# Shaping a minibinder against YsnE

The surface our binder covers is a patch of helices and loops, with a little strand, on the putative N-acetyltransferase YsnE from Pseudomonadota. Every structure and outcome here comes from computation, and none has been measured at the bench.

The target sequence, possibly one domain of the protein: MEEALHIKQESPNQPDVMALISDLDAYQASLYPPEARYALDLASLSQPNVLFAVARDQQNKALGCGAIVLNDSYGEVKRLFVSPEARGQGVAQQLIATLETSAYQSGCRTLMLETGPYQPDAIAFYRKQGYGTCGPFGDYPDHPLSVFMSKYLD

The starting binder, 69 residues long: QKNSSKSSDLDDFEEFLEDFEEMLELAYKIFIFLISSPGFTEEKLEKFIEKFIESFIDLVEYYFEDDYQ

Computed backbone of the complex, before any changes:
């Protein structure tokens, strides 16, 4: 295996991971106005109820990251991002599969996410991972720039 | 006449068409929201059109990008 991935839970408070998150923020800002963005800050990503994972190559370069925020009733997928240089290698699929396994092991049985209509590739990706369109959840408003998806585990 | 070379290619094209139809439905909802807003401008419409085109390209690349390139 020449390009083996190493995916594990890590702190988001690392310079290379913070750069990935900054790139994701810039990408989302290019697509959506502030009232349609629901970014989680670094302090929130560092809380005990957050499963945060990083995918790295054999040279320990950060290729992507993602999180599941565990709540009482569901886990929310957030901050899933893969650098453009690493796309087409199954990194996002392996990240979300790893996070889903960790969430399941923590007792989570429902996963939910918010994305947007300007990201049809993300919607198609989540659908291939078994997510389906649903209504708003938590404190999310029913906004035309939000698309909600959910998956039952097991 | 010509036979389909792969059934998986037909499945990808059919899935693409279903996702594209959903993208158009979402675009219609955004358009209605935009023109109903008190701050509507022609510049905001131009930005919406640009994002729609970029979204379409992203969807095409998701389904049909050649990994051999």
């Amino acid at each position: 295996m020449e390009e083996a991935l190493h995916i594990k839970q890590e702190s988001p408070n690392q310079p290379d991971v913070m750069a990935l998150i900054s790139d994701l923020d810039a990408y989302q800002a290019s697509l959506y106005p502030p009232e349609a963005r629901y970014a989680l800050d670094l302090a929130s990503l560092s809380q005990p109820n957050v499963l945060f994972a990083v995918a790295r190559d054999q040279q320990n370069k950060a290729l992507g990251c993602g999180a599941i925020v565990l709540n009482d009733s569901y886990g929310e997928v957030k901050r899933l991002f893969v650098s453009p240089e690493a796309r087409g290698q199954g990194v996002a699929q392996q990240l979300i599969a790893t996070l889903e396994t960790s969430a399941y092991q923590s007792g989570c049985r429902t996963l939910m996410l918010e994305t947007g209509p300007y990201q049809p590739d993300a919607i198609a990706f989540y659908r291939k991972q078994g997510y389906g369109t649903c209504g708003p959840f938590g404190d999310y408003p029913d906004h035309p720039l939000s698309v909600f998806m959910s998956k039952y585990l097991d | 006449q010509k036979n389909s070379s792969k059934s998986s290619d037909l499945d990808d094209f059919e899935e693409f068409l279903e996702d594209f139809e959903e993208m158009l439905e979402l675009a219609y909802k955004i358009f209605i929201f935009l023109i109903s807003s008190p701050g509507f401008t022609e510049e905001k419409l131009e930005k919406f059109i640009e994002k729609f085109i970029e979204s379409f390209i992203d969807l095409v690349e998701y389904y049909f990008e050649d990994d051999y390139q």

Each round makes substitutions in the reference, the best design so far. We begin with the starting binder, which the modelling cannot place reliably on the target.

## The binder's two helices

Suppose we can only afford variants that improve binding. Does D12E+F33S qualify? It doesn't; predicted binding goes down. In the first helix, one acid grows longer and an aromatic ring gives way to a small hydroxyl group. Neither design settles on the target, so no contacts explain the drop.

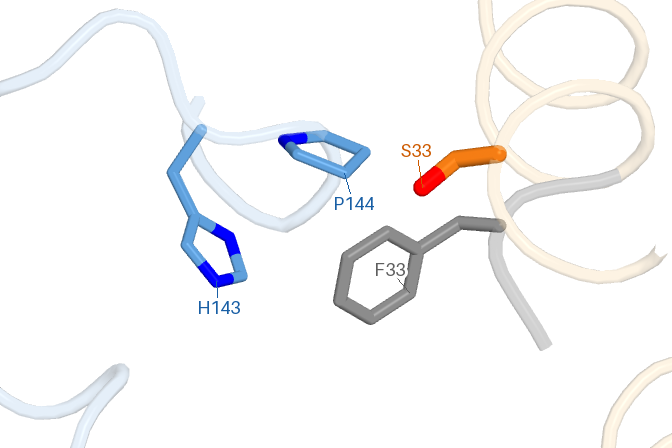
F33S with target H143 and P144, showing the old side chain in gray, the new one in orange and target residues in blue. Dashes in these pictures mark polar contacts in a single prediction; the description keeps to bonds found in a majority of the models.

Were the binder to carry E22Q+S55D, how would it fare? Likely worse than the reference. The first helix loses a negative charge and the second gains one, and the binder's position remains uncertain.

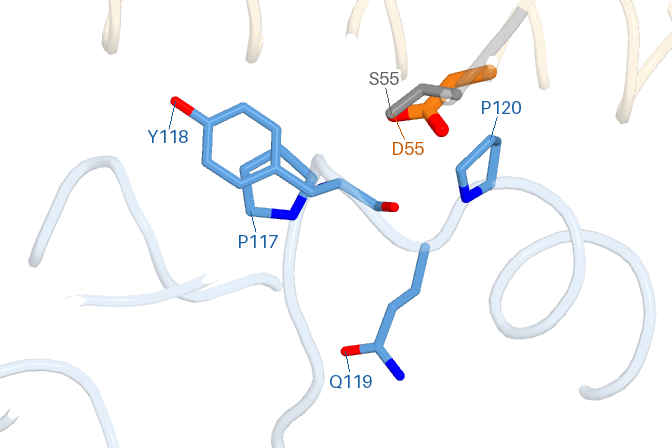
S55D with target P117, Y118, Q119 and P120.

Can you tell whether K51W+Y62N damages the interface? Yes, binding likely suffers. The second helix gains a ring at one position and loses one at another, but without a dependable placement we can blame neither.

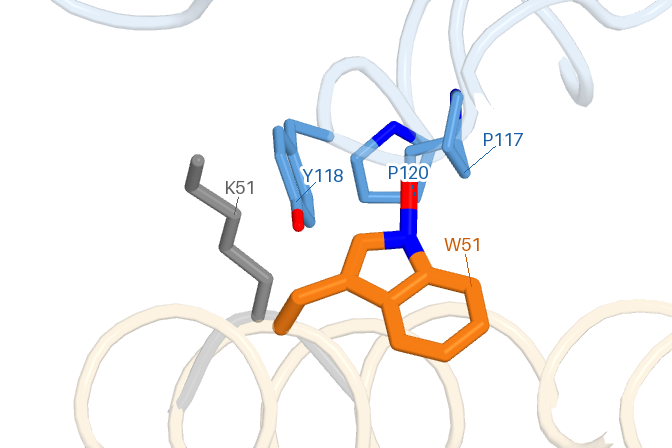
K51W with target P117, Y118 and P120, the old binder laid onto the new pose.

Is D58Y+Y62H an upgrade? No, a predicted downgrade. An acid becomes aromatic and a tyrosine becomes a smaller, more polar ring, one turn apart on the second helix. Again no convincing complex emerges.

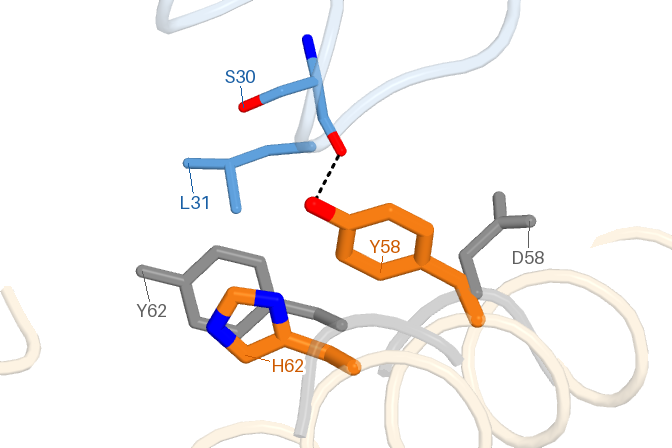
D58Y and Y62H with target S30 and L31, the old binder laid onto the new pose.

Does I30F earn a place in our budget? It doesn't; computed binding falls. This first-helix position stays hydrophobic and gets bulkier, but we have no trustworthy contacts to interpret.

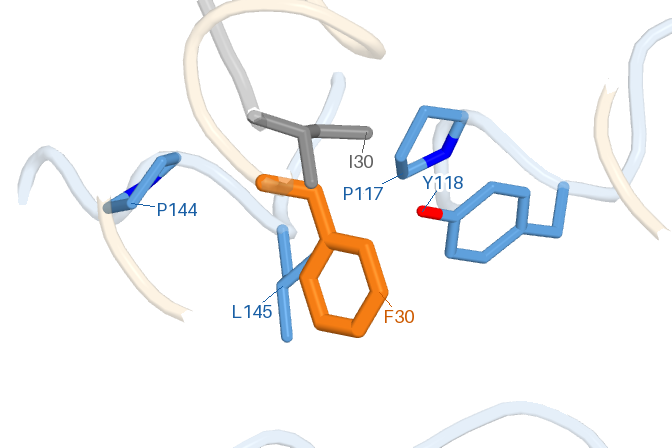
I30F with target P117, Y118, P144 and L145.

How would a binder carrying M23I+F48M+S55I compare? Likely worse than the reference. Hydrophobic side chains are reshaped on both helices and a serine turns nonpolar, yet the binder still finds no clear site.

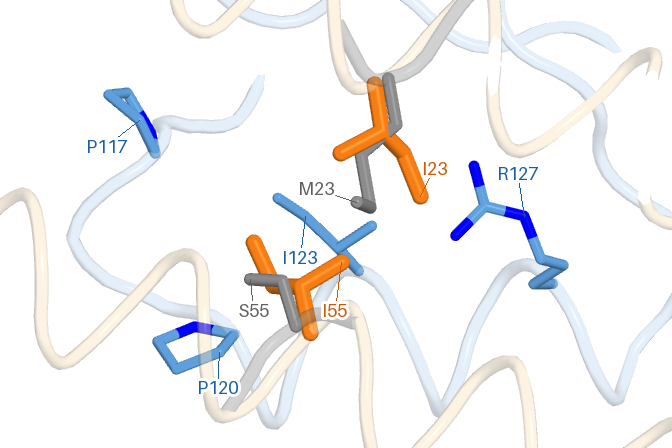
M23I and S55I with target P117, P120, I123 and R127, the old binder laid onto the new pose.

Does Y62K harm the interface? Yes, binding is expected to suffer. A flexible positive chain replaces a ring on the second helix. The docking stays unresolved, and the starting design remains our reference.

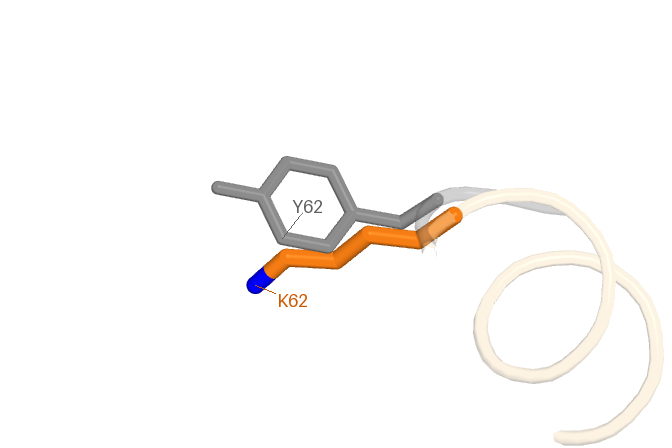
Y62K, the old binder laid onto the new pose, with no target residue close enough to draw.

Is Q1S+F33W an upgrade? Yes, and a large one in the prediction. The binder now takes a definite position, with its W33, in the first helix, lying against target loop residues H143, P144 and L145. A broad indole ring suits that mix of rings and aliphatic surface. Binder S1, at the tip of the chain, makes no lasting contact. Tryptophan is therefore the more plausible cause, though the two are not tested separately. Both enter the reference.

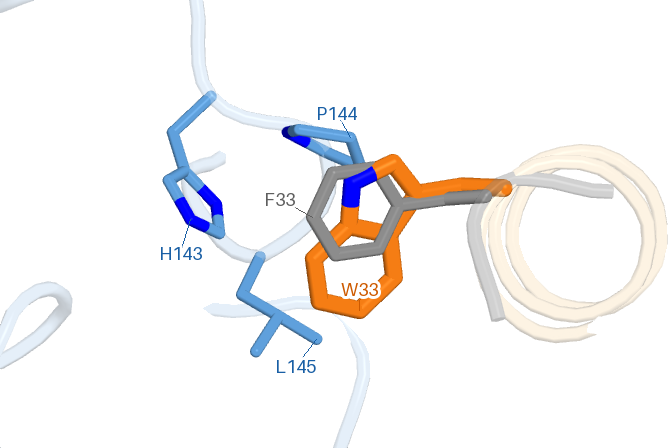
F33W with target H143, P144 and L145.

## Opposite the target helix around D121

Is D19M+L59F worth paying for, if only gains count? It isn't; predicted binding drops sharply, and the placement becomes unreliable. In the reference, binder D19 touches target A124 and forms a salt bridge with R127, while binder L59 rests on target P120. Methionine cannot pair with arginine's charge, and phenylalanine may crowd the proline. Either could be responsible.

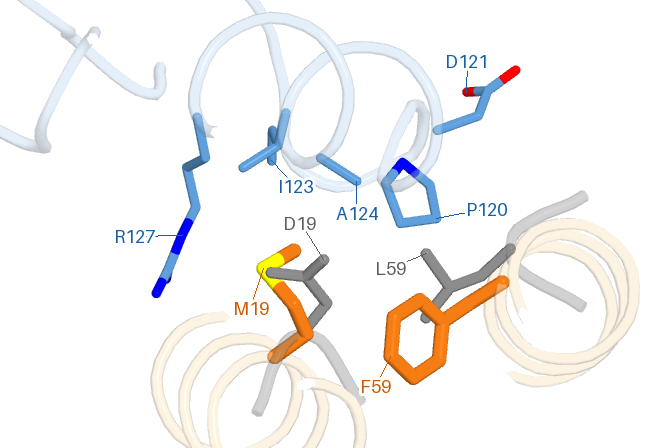
D19M and L59F with target P120, D121, I123, A124 and R127.

What would become of a binder with M23I+Y62F+Y68E? It would likely do far worse than the reference. Binder I23 still meets target P120, and binder F62 keeps the tyrosine's partners, target D121, A124, F125 and K128.

The visible losses lie elsewhere. Binder Y68, late in the second helix, hydrogen-bonds to target D121 and, backbone to backbone, to G88, whereas E68 holds on to nothing. Binder I30 also loses target Y118. A glutamate may be unwelcome near the acidic D121, but we cannot separate the three substitutions.

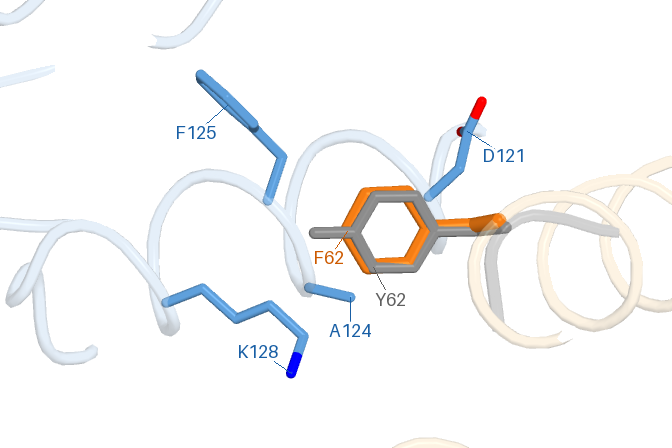
Y62F with target D121, A124, F125 and K128.

Can you say whether D58N damages the interface? No, it likely benefits binding. Binder D58, in the second helix, sits against target D121, putting two negative charges close together. Asparagine keeps the contact and nearly the same shape without the charge, so relief of repulsion is the natural inference. N58 joins the reference.

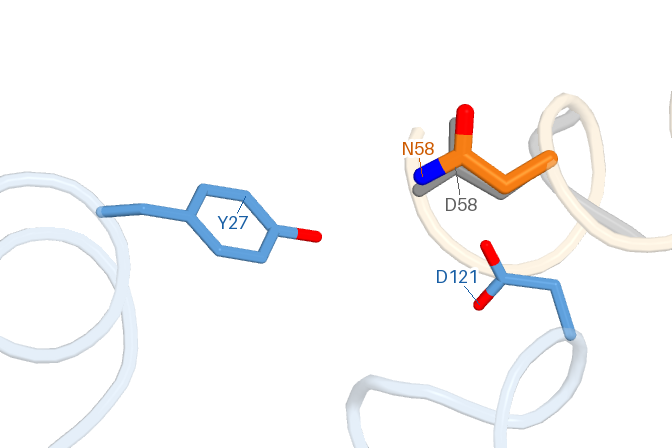
D58N with target Y27 and D121.

## Around target Y118 and its neighbors

Is I30V+Y68F an upgrade? Yes, a predicted upgrade. Binder I30 touches target P117, Y118 and L145, and the shorter valine keeps P117 and L145. Binder Y68, which in this reference leans on target R87, becomes a phenylalanine that only grazes G88. The contacts thin out, so they don't explain the gain, although valine may fit the space more comfortably. We carry both forward.

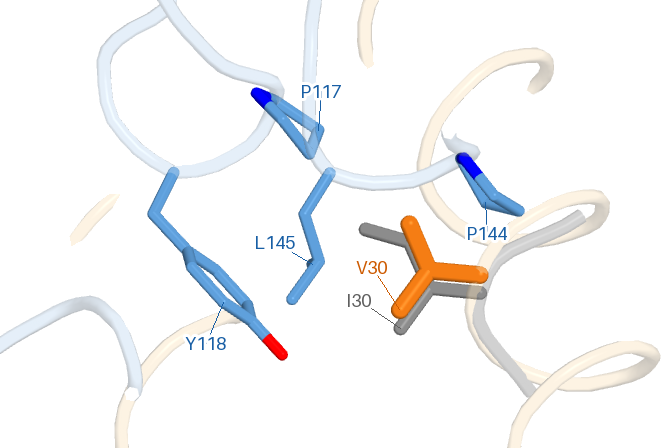
I30V with target P117, Y118, P144 and L145.

With funds only for improvements, do we buy K51W on its own? We don't; computed binding falls steeply. Binder K51 lies along target L31 and Y118 and hydrogen-bonds to the L31 backbone. With tryptophan, the binder no longer docks convincingly. A wide, rigid ring may simply not fit where a slender chain does.

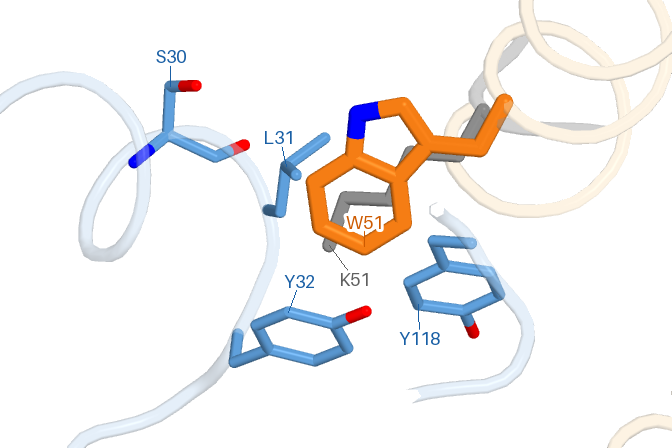
K51W with target S30, L31, Y32 and Y118.

If the binder took V30K+L59K, where would it stand? Likely far below the reference, and without a dependable position. Binder V30 contacts target P117 and L145, and binder L59 contacts target P120. Both substitutions bring a charge to nonpolar surface, which probably costs hydration with no ionic partner to repay it. How they share the damage is unknown.

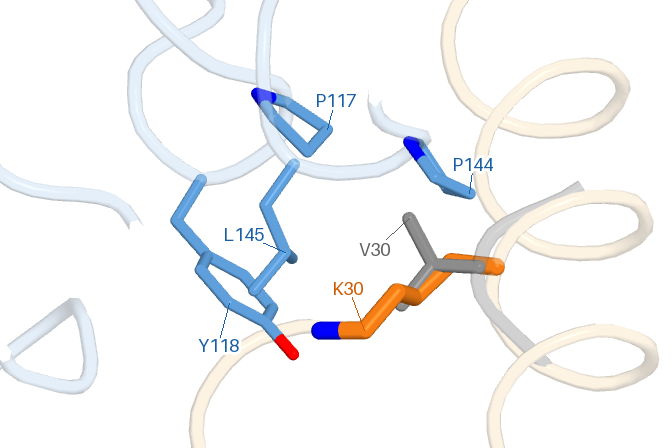
V30K with target P117, Y118, P144 and L145.

Would F48H+K51L+S55G hurt the interface? No, binding likely benefits. All three lie along the second helix, facing target Y118. Binder H48 keeps the phenylalanine's contact with that ring and adds a hydrogen bond to it. Binder L51 still touches target L31 and Y118, but gives up the lysine's bond to the L31 backbone. Binder G55 loses the serine's bond to the target Y118 backbone and only brushes Y118 and P120.

So two hydrogen bonds go and one arrives, yet the prediction improves. Leucine's match to nonpolar neighbors, histidine's new bond or the room left by glycine could each contribute. All three pass into the reference.

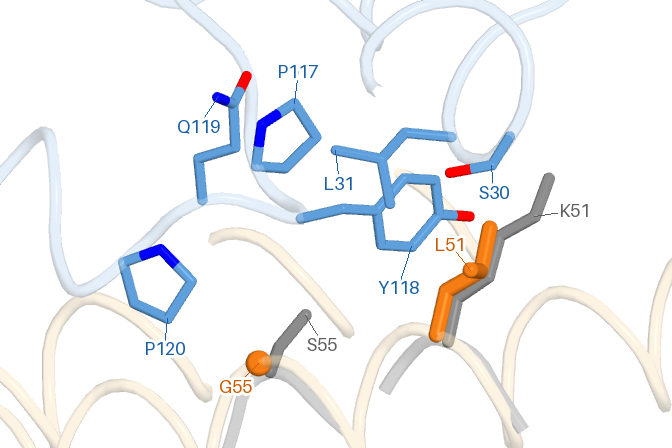
K51L and S55G with target S30, L31, P117, Y118, Q119 and P120.

Is F52S+G55Y+Y62W an upgrade? No, a large predicted downgrade. Binder position 52 hardly reaches target Y118 with either side chain. Binder Y55 now presses on target P117, Y118 and P120, while binder W62 keeps target A124 and K128 but loses F125.

The effects spread. Binder V30 gains target P144, but binder D19, M23 and N58 lose their contacts with target A124, P120 and D121, respectively. The larger rings may prop the binder away from the target helix, though no substitution is isolated here.

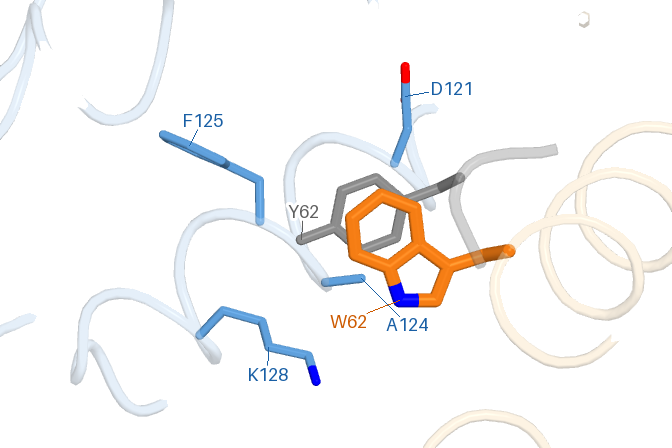
Y62W with target D121, A124, F125 and K128.

## The interface as a whole

The best design carries Q1S+I30V+F33W+F48H+K51L+S55G+D58N+Y68F. It is predicted to bind far better than the start, and its interface is modelled with confidence.

Its sequence: SKNSSKSSDLDDFEEFLEDFEEMLELAYKVFIWLISSPGFTEEKLEKHIELFIEGFINLVEYYFEDDFQ

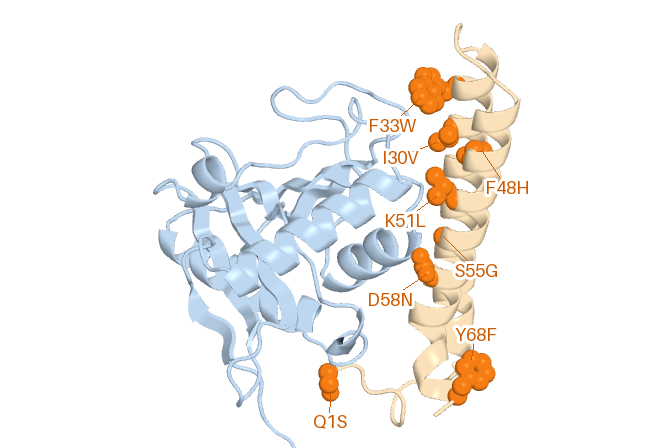
The final complex, with the target pale blue, the binder pale orange and side chains that differ from the start as orange spheres.

What, then, does this target want? On the binder's first helix, the predictions favor a nonpolar stripe: W33 against target H143, P144 and L145, a compact V30 against target P117 and L145, L26 against target P117 and V147, and M23 against target P120. Acids continue the stripe, with binder D19 and E22 pairing with target R127 and binder E15 with target K128. Binder E22 also hydrogen-bonds to target T133. Several of these roles rest on the modelled structure rather than on isolated substitutions.

On the second helix, the favored design surrounds target Y118 with a hydrogen-bonding ring at binder position 48, a medium-sized aliphatic chain at 51 and a very small residue at 55. It puts a neutral amide at 58 beside target D121 and a leucine at 59 on target P120. Binder Y62 covers target A124, F125 and K128, and binder Y63 also meets K128.

The clearest things to avoid, each shown by a single substitution, are an acid at binder position 58 and a tryptophan at 51. With less certainty, because they come in combinations, the predictions also disfavor lysines at 30 and 59, larger rings at 55, 59 and 62, an acid at 68, and removing the acid at 19.